The target is immunity protein 50 of a polymorphic toxin system, from Gammaproteobacteria.

Target sequence: MKFDNRYIIEIGSLIIQSDDLTTEDWDSVSIIFDVGEGHVANSGFIYLGNDVEPCIAEIDDEPVAIDNKVIEFREHIESVSGHKFKQLLVQIERGSGKIKIDFEFDNHERWKITPSNINEIKGYLKPNFD

Starting minibinder sequence: MKLSLEDHLEILKELVEEDEDVDKAEVYLEEQEGNKFKARVIFYKKDGVIEYIVEFDADKNSIIITKQ

Backbone model:
Amino acid sequence: MKFDNRYIIEIGSLIIQSDDLTTEDWDSVSIIFDVGEGHVANSGFIYLGNDVEPCIAEIDDEPVAIDNKVIEFREHIESVSGHKFKQLLVQIERGSGKIKIDFEFDNHERWKITPSNINEIKGYLKPNFD
Amino acid sequence: MKLSLEDHLEILKELVEEDEDVDKAEVYLEEQEGNKFKARVIFYKKDGVIEYIVEFDADKNSIIITKQ
Repeated sequence: MKFDNRYIIEIGSLIIQSDDLTTEDWDSVSIIFDVGEGHVANSGFIYLGNDVEPCIAEIDDEPVAIDNKVIEFREHIESVSGHKFKQLLVQIERGSGKIKIDFEFDNHERWKITPSNINEIKGYLKPNFD
Repeated sequence: MKLSLEDHLEILKELVEEDEDVDKAEVYLEEQEGNKFKARVIFYKKDGVIEYIVEFDADKNSIIITKQ
């Protein structure tokens, strides 16, 4: 089976298979990918009822597999649009099976999680598909 | 910057392009209002049928995919 022509579905599937999401209960998740020249990193939050926990999207034994798929997706989006996104926000709701993707092309700090903003941004990033 | 309508249609096209596991794919554009589009995508595979509803909002650079 090949996964190379369904980037969004594959990225969502890989996130769901990550260590944090397979070992914890969750209603929804938000993962932010920071992508630049020569780097990629991700961070996010797991939401369960009123509880929020920070997380990263990482698969045991293949810790960069998800980040690498996002890099492939970024190259694809560039080939289509002529532009490289700087951040990618991926949100998944478990009960509905919905995946939401938001692209940020200009502001590499739009969804950046920092110690000074984490208590505010965790609420701001709570998935809402309506 | 915002992705164009054409950019979103190319992204939708990638969701429906054949891979080795898909025998046939169909796309139905069900709604269009301004820069918002809703499409139904159906993949016919040897072991079954997978259906997605794809909604995109070009004003927000946003795509929502729901598996049916």

None of these binders has been made or tested, so every structure and outcome is a computed prediction.

## Round 1

Is a binder with D7E, K13E and N61G better than the start, worse, or tied? Worse, by prediction, so the starting design remains the current lead.

In the binder's first helix, D7 rests against target S81, while K13 has no steady partner. N61, in the fourth strand, lies against target F103 and hydrogen-bonds with it, backbone to backbone. The variant cannot be placed reliably on the target. Glycine's flexibility may loosen the strand pairing, though any of the three mutations could be responsible.

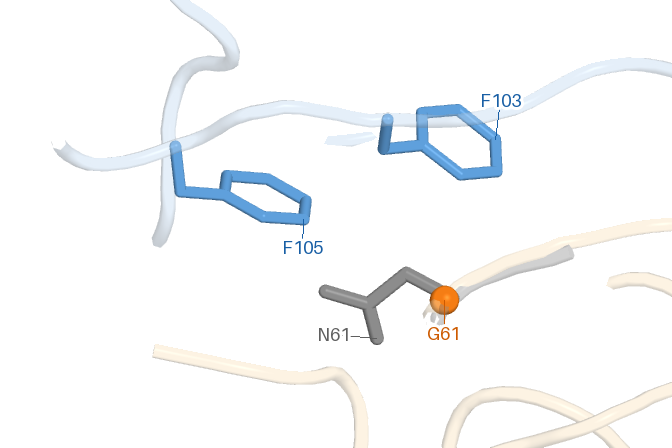
N61G beside target F103 and F105, with the old side chain gray, the new one orange and target residues blue. These views use one predicted model apiece and draw its polar contacts as dashes; some don't hold up in repeat predictions, and the text doesn't count them.

## Round 2

With V41L and I50E, is binding increased, decreased or unchanged? Predicted binding is about unchanged, and neither mutation is kept.

Position 41, in the binder's second strand, has no steady target contact before or after. In the third strand, I50E turns an unengaged residue into a salt-bridge partner for target R6. Binder E17 also meets target N5, but binder D19 comes close to target D4, and repulsion between those negative charges may offset the gains.

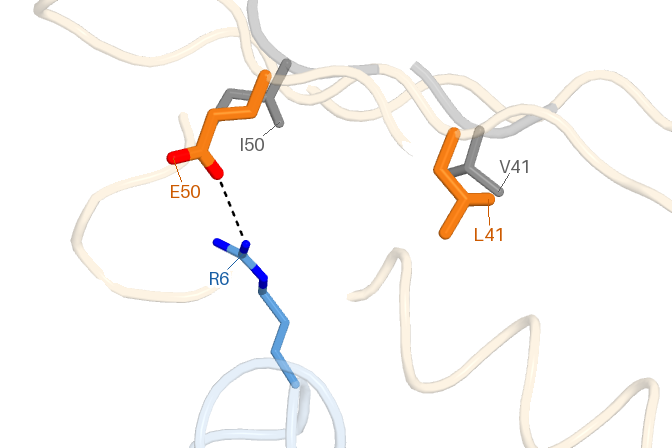
I50E and V41L, shown with target R6.

## Round 3

Do D19E, E20Q and I63L leave binding intact? No, they impair modelled binding, and the lead stands.

Binder loop residue D19 forms a salt bridge with target R6, and its neighbor E20 grazes target K2. I63, in the fourth strand, nestles against target I8 and F103 while pairing with the backbone of I101. No dependable complex emerges after the mutations. Leucine favors strands less than isoleucine does, which may matter, as may lengthening the acid at 19.

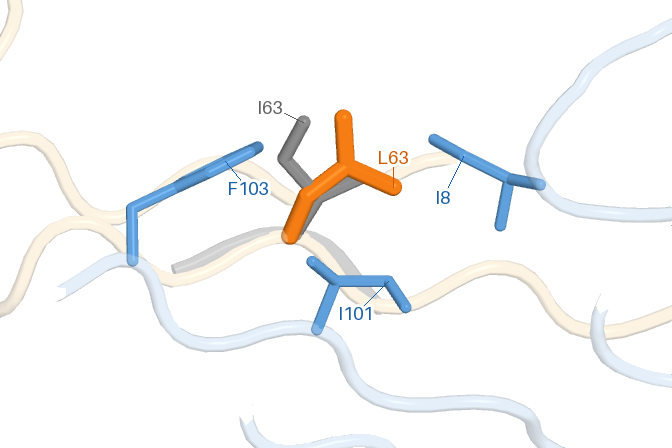
I63L among target I8, I101 and F103.

## Round 4

How would E18W and I63R change engagement with the target? They are predicted to weaken it, so both are dropped.

The binder's loop residue E18 has no steady contact to lose, whereas I63 sits against the hydrophobic target residues I8 and F103. Burying arginine's charge there would probably be costly. However, the variant's placement is uncertain, and the tryptophan may contribute too.

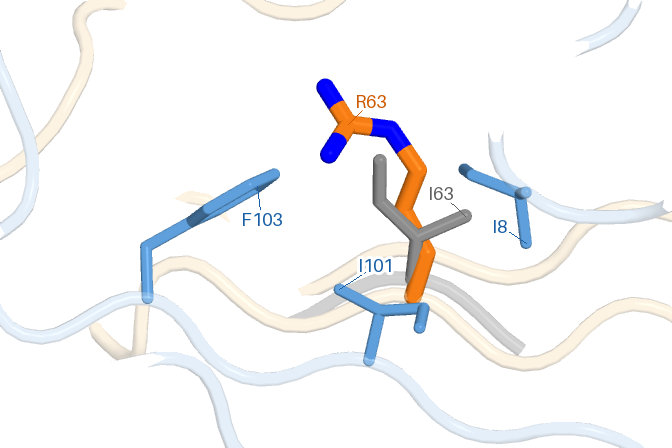
I63R with target I8, I101 and F103.

## Round 5

Do E20R and I64K hold the target more firmly than the current lead does? No, less firmly in the prediction, and the lead is unchanged.

Binder E20 only brushes target K2, while I64, on the fourth strand, lies against target K100 and F129. The variant finds no clear binding position. Both mutations put positive charge near a target lysine, so repulsion is a plausible cause.

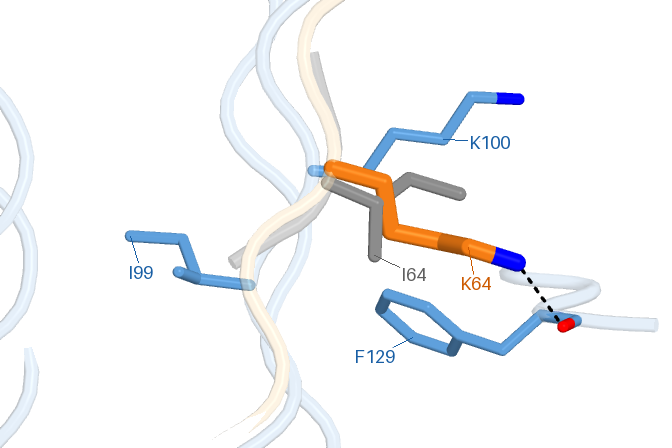
I64K near target I99, K100 and F129.

## Round 6

Do Y52E and I65K make the binder bind better? No, predicted binding is far worse, and neither carries forward.

Y52, on the binder's third strand, leans on target I9. Binder I65 covers target I8 and I9 and pairs with the backbone of I99. With charges at both positions, no reliable arrangement is found, which suggests that these target isoleucines need nonpolar partners.

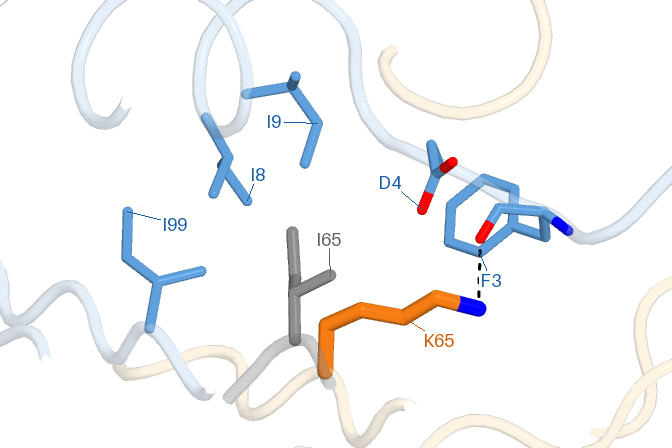
I65K with target F3, D4, I8, I9 and I99.

## Round 7

Is the variant with E14M and L15M better, worse or tied? Better, as computed, and it becomes the current lead.

Both mutations sit in the first helix. M14 rests on target H76 as the glutamate did, and M15, like the leucine, just skims target N5, R6 and I9. Elsewhere, binder E17 gains contact with target N5, and binder I64 loses target F129. Flexible, uncharged methionine may fit this surface more comfortably, but the contacts do not single out either mutation.

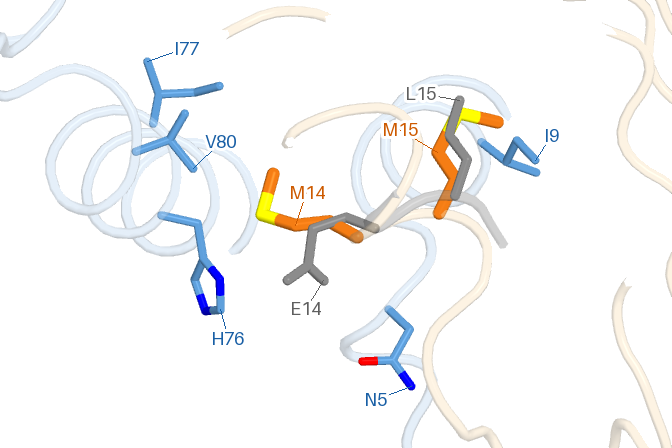
E14M and L15M with target N5, I9, H76, I77 and V80.

## Round 8

Do S62L and I64N increase binding, decrease it or leave it unchanged? Predicted binding decreases sharply, so both are discarded.

On the binder's fourth strand, S62 hydrogen-bonds to target D102 and I64 lies along target K100. Leucine has no hydroxyl to offer, and asparagine is a poorer strand former than isoleucine. Either could explain why the variant has no well-defined complex.

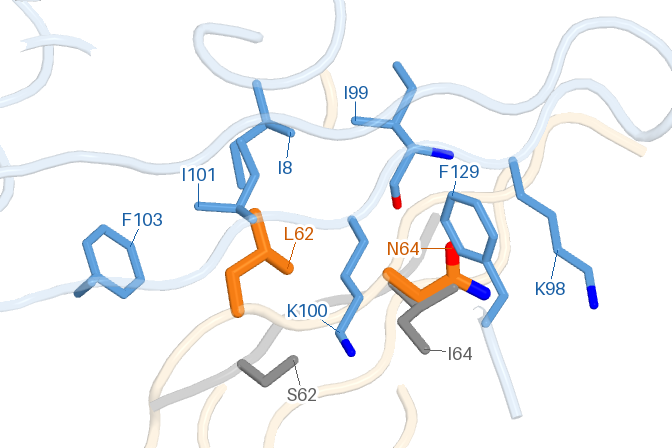
S62L and I64N, laid onto the earlier design's pose, with target I8, K98, I99, K100, I101, F103 and F129.

## Round 9

Does binding stay intact with E18D and D21Y? No, it is predicted to suffer, and the lead stays.

Both sit in a binder loop. In the current lead, E18 makes a backbone hydrogen bond with target N5, which D18 hardly reaches. Y21 gains a contact with target K2, where D21 had no steady partner. That contact may be too little to repay the lost bond.

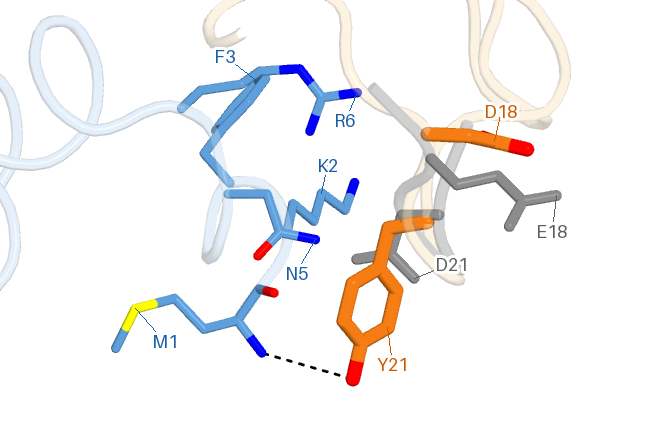
D21Y and E18D with target M1, K2, F3, N5 and R6.

## Round 10

What do N61L and S62T do to engagement? They greatly weaken it in the model, and neither is retained.

Binder N61 pairs with target F103, and binder S62 bonds to target D102. After the mutations, the binder cannot be positioned with confidence. Threonine keeps a hydroxyl, so that group alone seems insufficient. Its added methyl, or the loss of asparagine at 61, may disturb the start of the fourth strand.

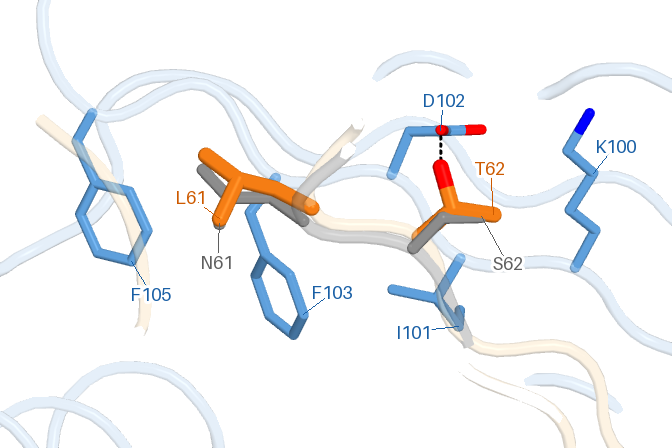
N61L and S62T with target K100, I101, D102, F103 and F105.

## Round 11

Is the target held more firmly with H8F and I65V? Yes, more firmly by prediction, and this is the new lead.

V65 preserves the isoleucine's contact with target I8 and its backbone bond to target I99, as suits another hydrophobic, beta-branched residue. Helix position 8 has no steady target contact either way. Binder I64 regains target F129, while binder E17 eases off target N5. Phenylalanine might improve the binder's own packing, but the contacts leave the gain largely unexplained.

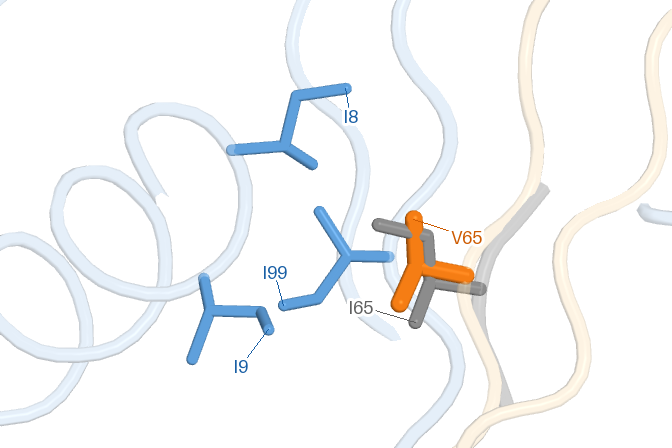
I65V beside target I8, I9 and I99.

## Round 12

Do L3F and Y52R improve binding? No, computed binding is far worse, and the lead holds.

L3, in the binder's opening loop, touches target F103 and F105, and phenylalanine there also reaches target I77 and S81. Meanwhile, arginine at 52 almost loses the tyrosine's contact with target I9. Uncovering I9 may outweigh the added contacts, or the larger ring may crowd its site.

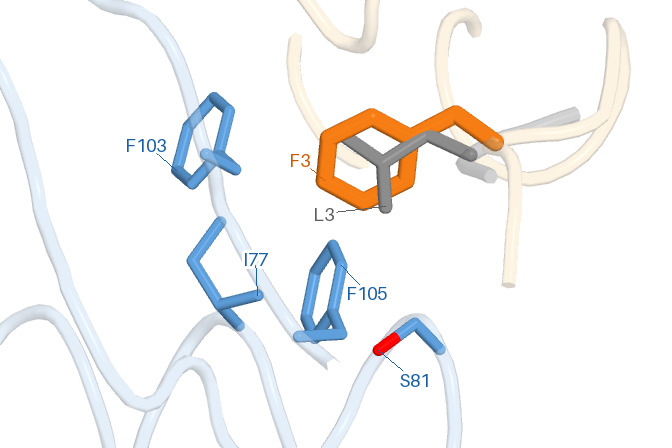
L3F with target I77, S81, F103 and F105.

## Round 13

Do E18R, K60Y and V65A come out better, worse or tied? Far worse in the prediction, so all three are dropped.

The binder's loop positions stay marginal: 18 shifts from grazing target K2 to grazing target F3, and 60 still just reaches target D102. A65 keeps the backbone bond to target I99 but loses target I8. Although binder F43 picks up target I9, alanine is probably too small for this patch.

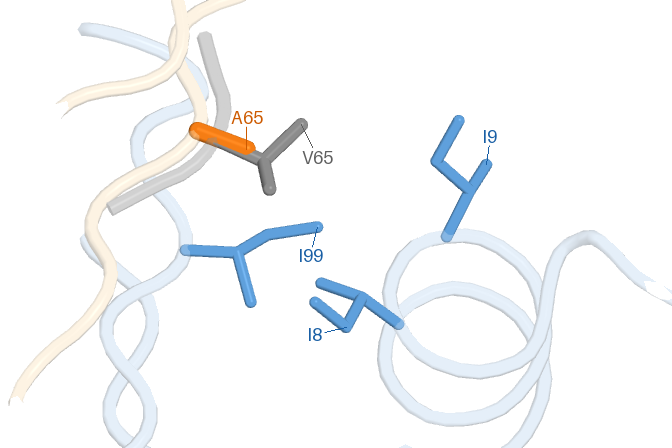
V65A beside target I8, I9 and I99.

## Round 14

Does binding rise, fall or stay level with M14F and Y28F? It is expected to fall, and the lead remains.

In the helix, F14 retains methionine's contacts with target N5 and H76 but loses the backbone hydrogen bond to N5. Position 28, in the first strand, engages the target in neither form. The lost bond may matter, as may an effect of Y28F within the binder.

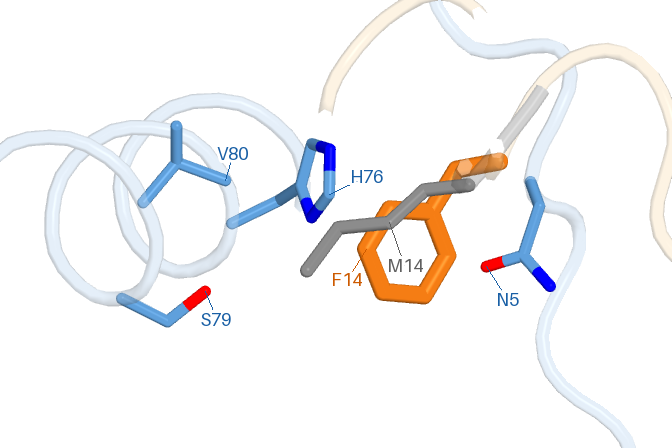
M14F with target N5, H76, S79 and V80.

## Round 15

Do L3N, M15Q and E17V leave binding intact? No, predicted binding is severely impaired, and none is kept.

Binder M15 only skims target N5, R6 and I9, and binder E17 only brushes N5. Binder L3, however, sits against the rings of target F103 and F105. The variant has no trustworthy placement, and making position 3 polar is the likeliest cause, though it is not tried alone.

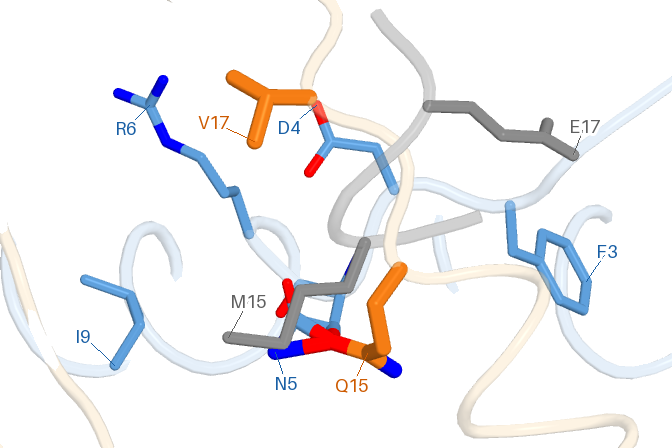
M15Q and E17V with target F3, D4, N5, R6 and I9.

## Round 16

How do V27A and V41L affect engagement? They strengthen modelled engagement, and both join the current lead.

These positions, in the binder's first and second strands, make no steady target contact before or after, so contacts do not explain the result. Shrinking one side chain while enlarging another may repack the fold. V41L was also part of the tie in round 2, but with a different partner and background.

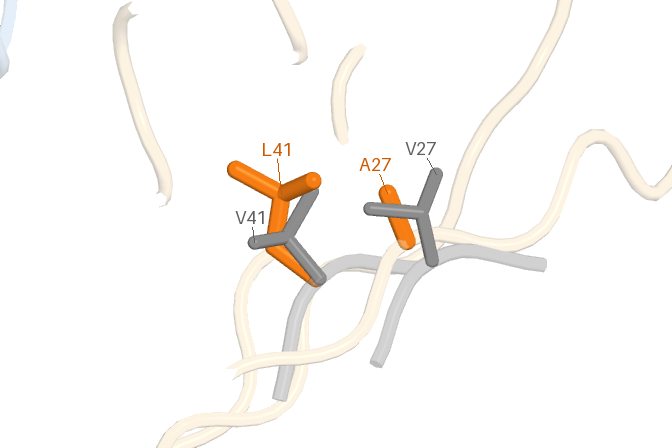
V27A and V41L, with no target residue close enough to draw.

## Round 17

Would M14Y, I64T and T66W give a firmer hold on the target? Yes, a firmer one is predicted, and the variant takes the lead.

Binder M14 touches target N5, Y7 and H76. Tyrosine instead lies against H76 and V80 on a target helix, and binder I11 now reaches V80 too. T64 keeps target K100 and F129 and adds K98, which W66 contacts as T66 did.

Unlike the lysine and asparagine tried at 64, threonine is beta-branched, which may preserve the strand. Tryptophan offers a broad face for a lysine to rest on. The credit belongs to the three mutations together.

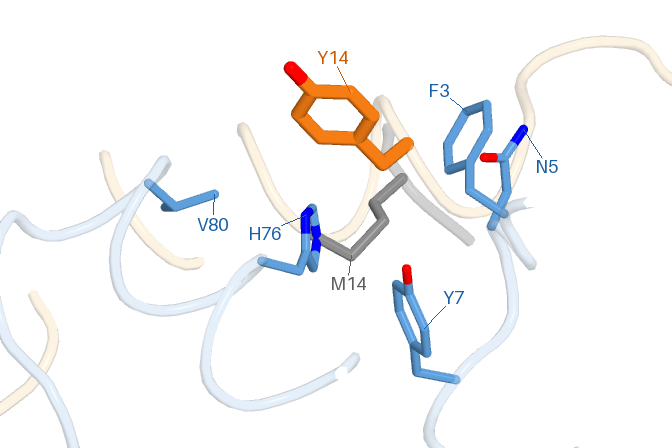
M14Y with target F3, N5, Y7, H76 and V80.

## Round 18

Do Y14W and I63E make it bind better? No, predicted binding is far worse, and the lead stays.

Binder Y14 rests on target H76 and V80, and binder I63 on target I8 and F103. The variant yields no convincing complex. Glutamate probably suits that hydrophobic site poorly, and tryptophan may be too bulky at 14.

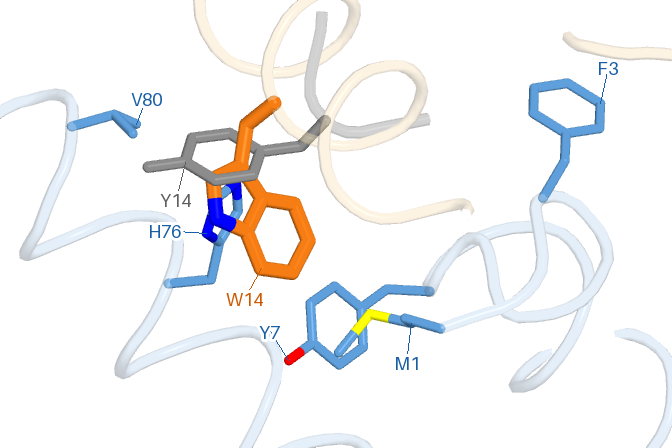
Y14W with target M1, F3, Y7, H76 and V80.

## What the target wants

The best design comes from round 17 and is predicted to bind far better than the start, with a confidently modelled interface. It carries H8F, E14Y, L15M, V27A, V41L, I64T, I65V and T66W.

Final sequence: MKLSLEDFLEILKYMVEEDEDVDKAEAYLEEQEGNKFKARLIFYKKDGVIEYIVEFDADKNSITVWKQ

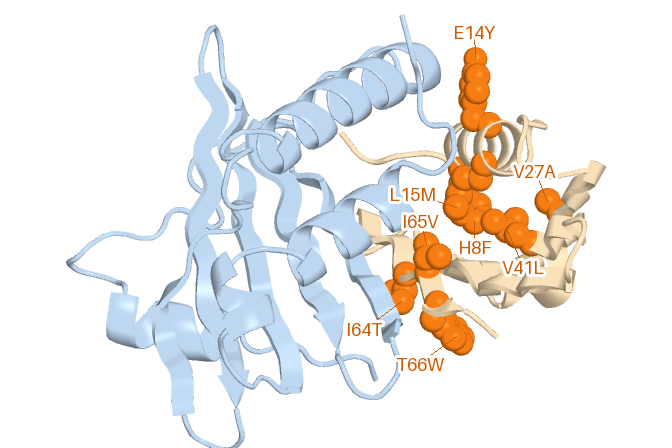
The whole final complex, with the target pale blue, the binder pale orange and side chains that differ from the start as orange spheres.

The predictions favor a binder strand whose residues 61, 63 and 65 pair with the backbones of target F103, I101 and I99. Along it, they favor asparagine at 61, serine at 62 for target D102, isoleucine at 63, and valine or isoleucine at 65 over target I8 and I9. A beta-branched residue suits 64, and tryptophan is accommodated at 66.

Around that strand, they favor binder L3 against target F103 and F105, Y52 against target I9, and D19 opposite target R6. The binder's helix covers target H76, I77 and V80, chiefly through I11 and Y14.

Because mutations always came in groups, each preference is an inference. The predictions argue against charges at binder positions 52 and 63 to 65, alanine at 65, and replacing L3, N61 or S62. Even leucine at 63 appears only in a weaker predicted binder, so shape may matter there as much as hydrophobicity.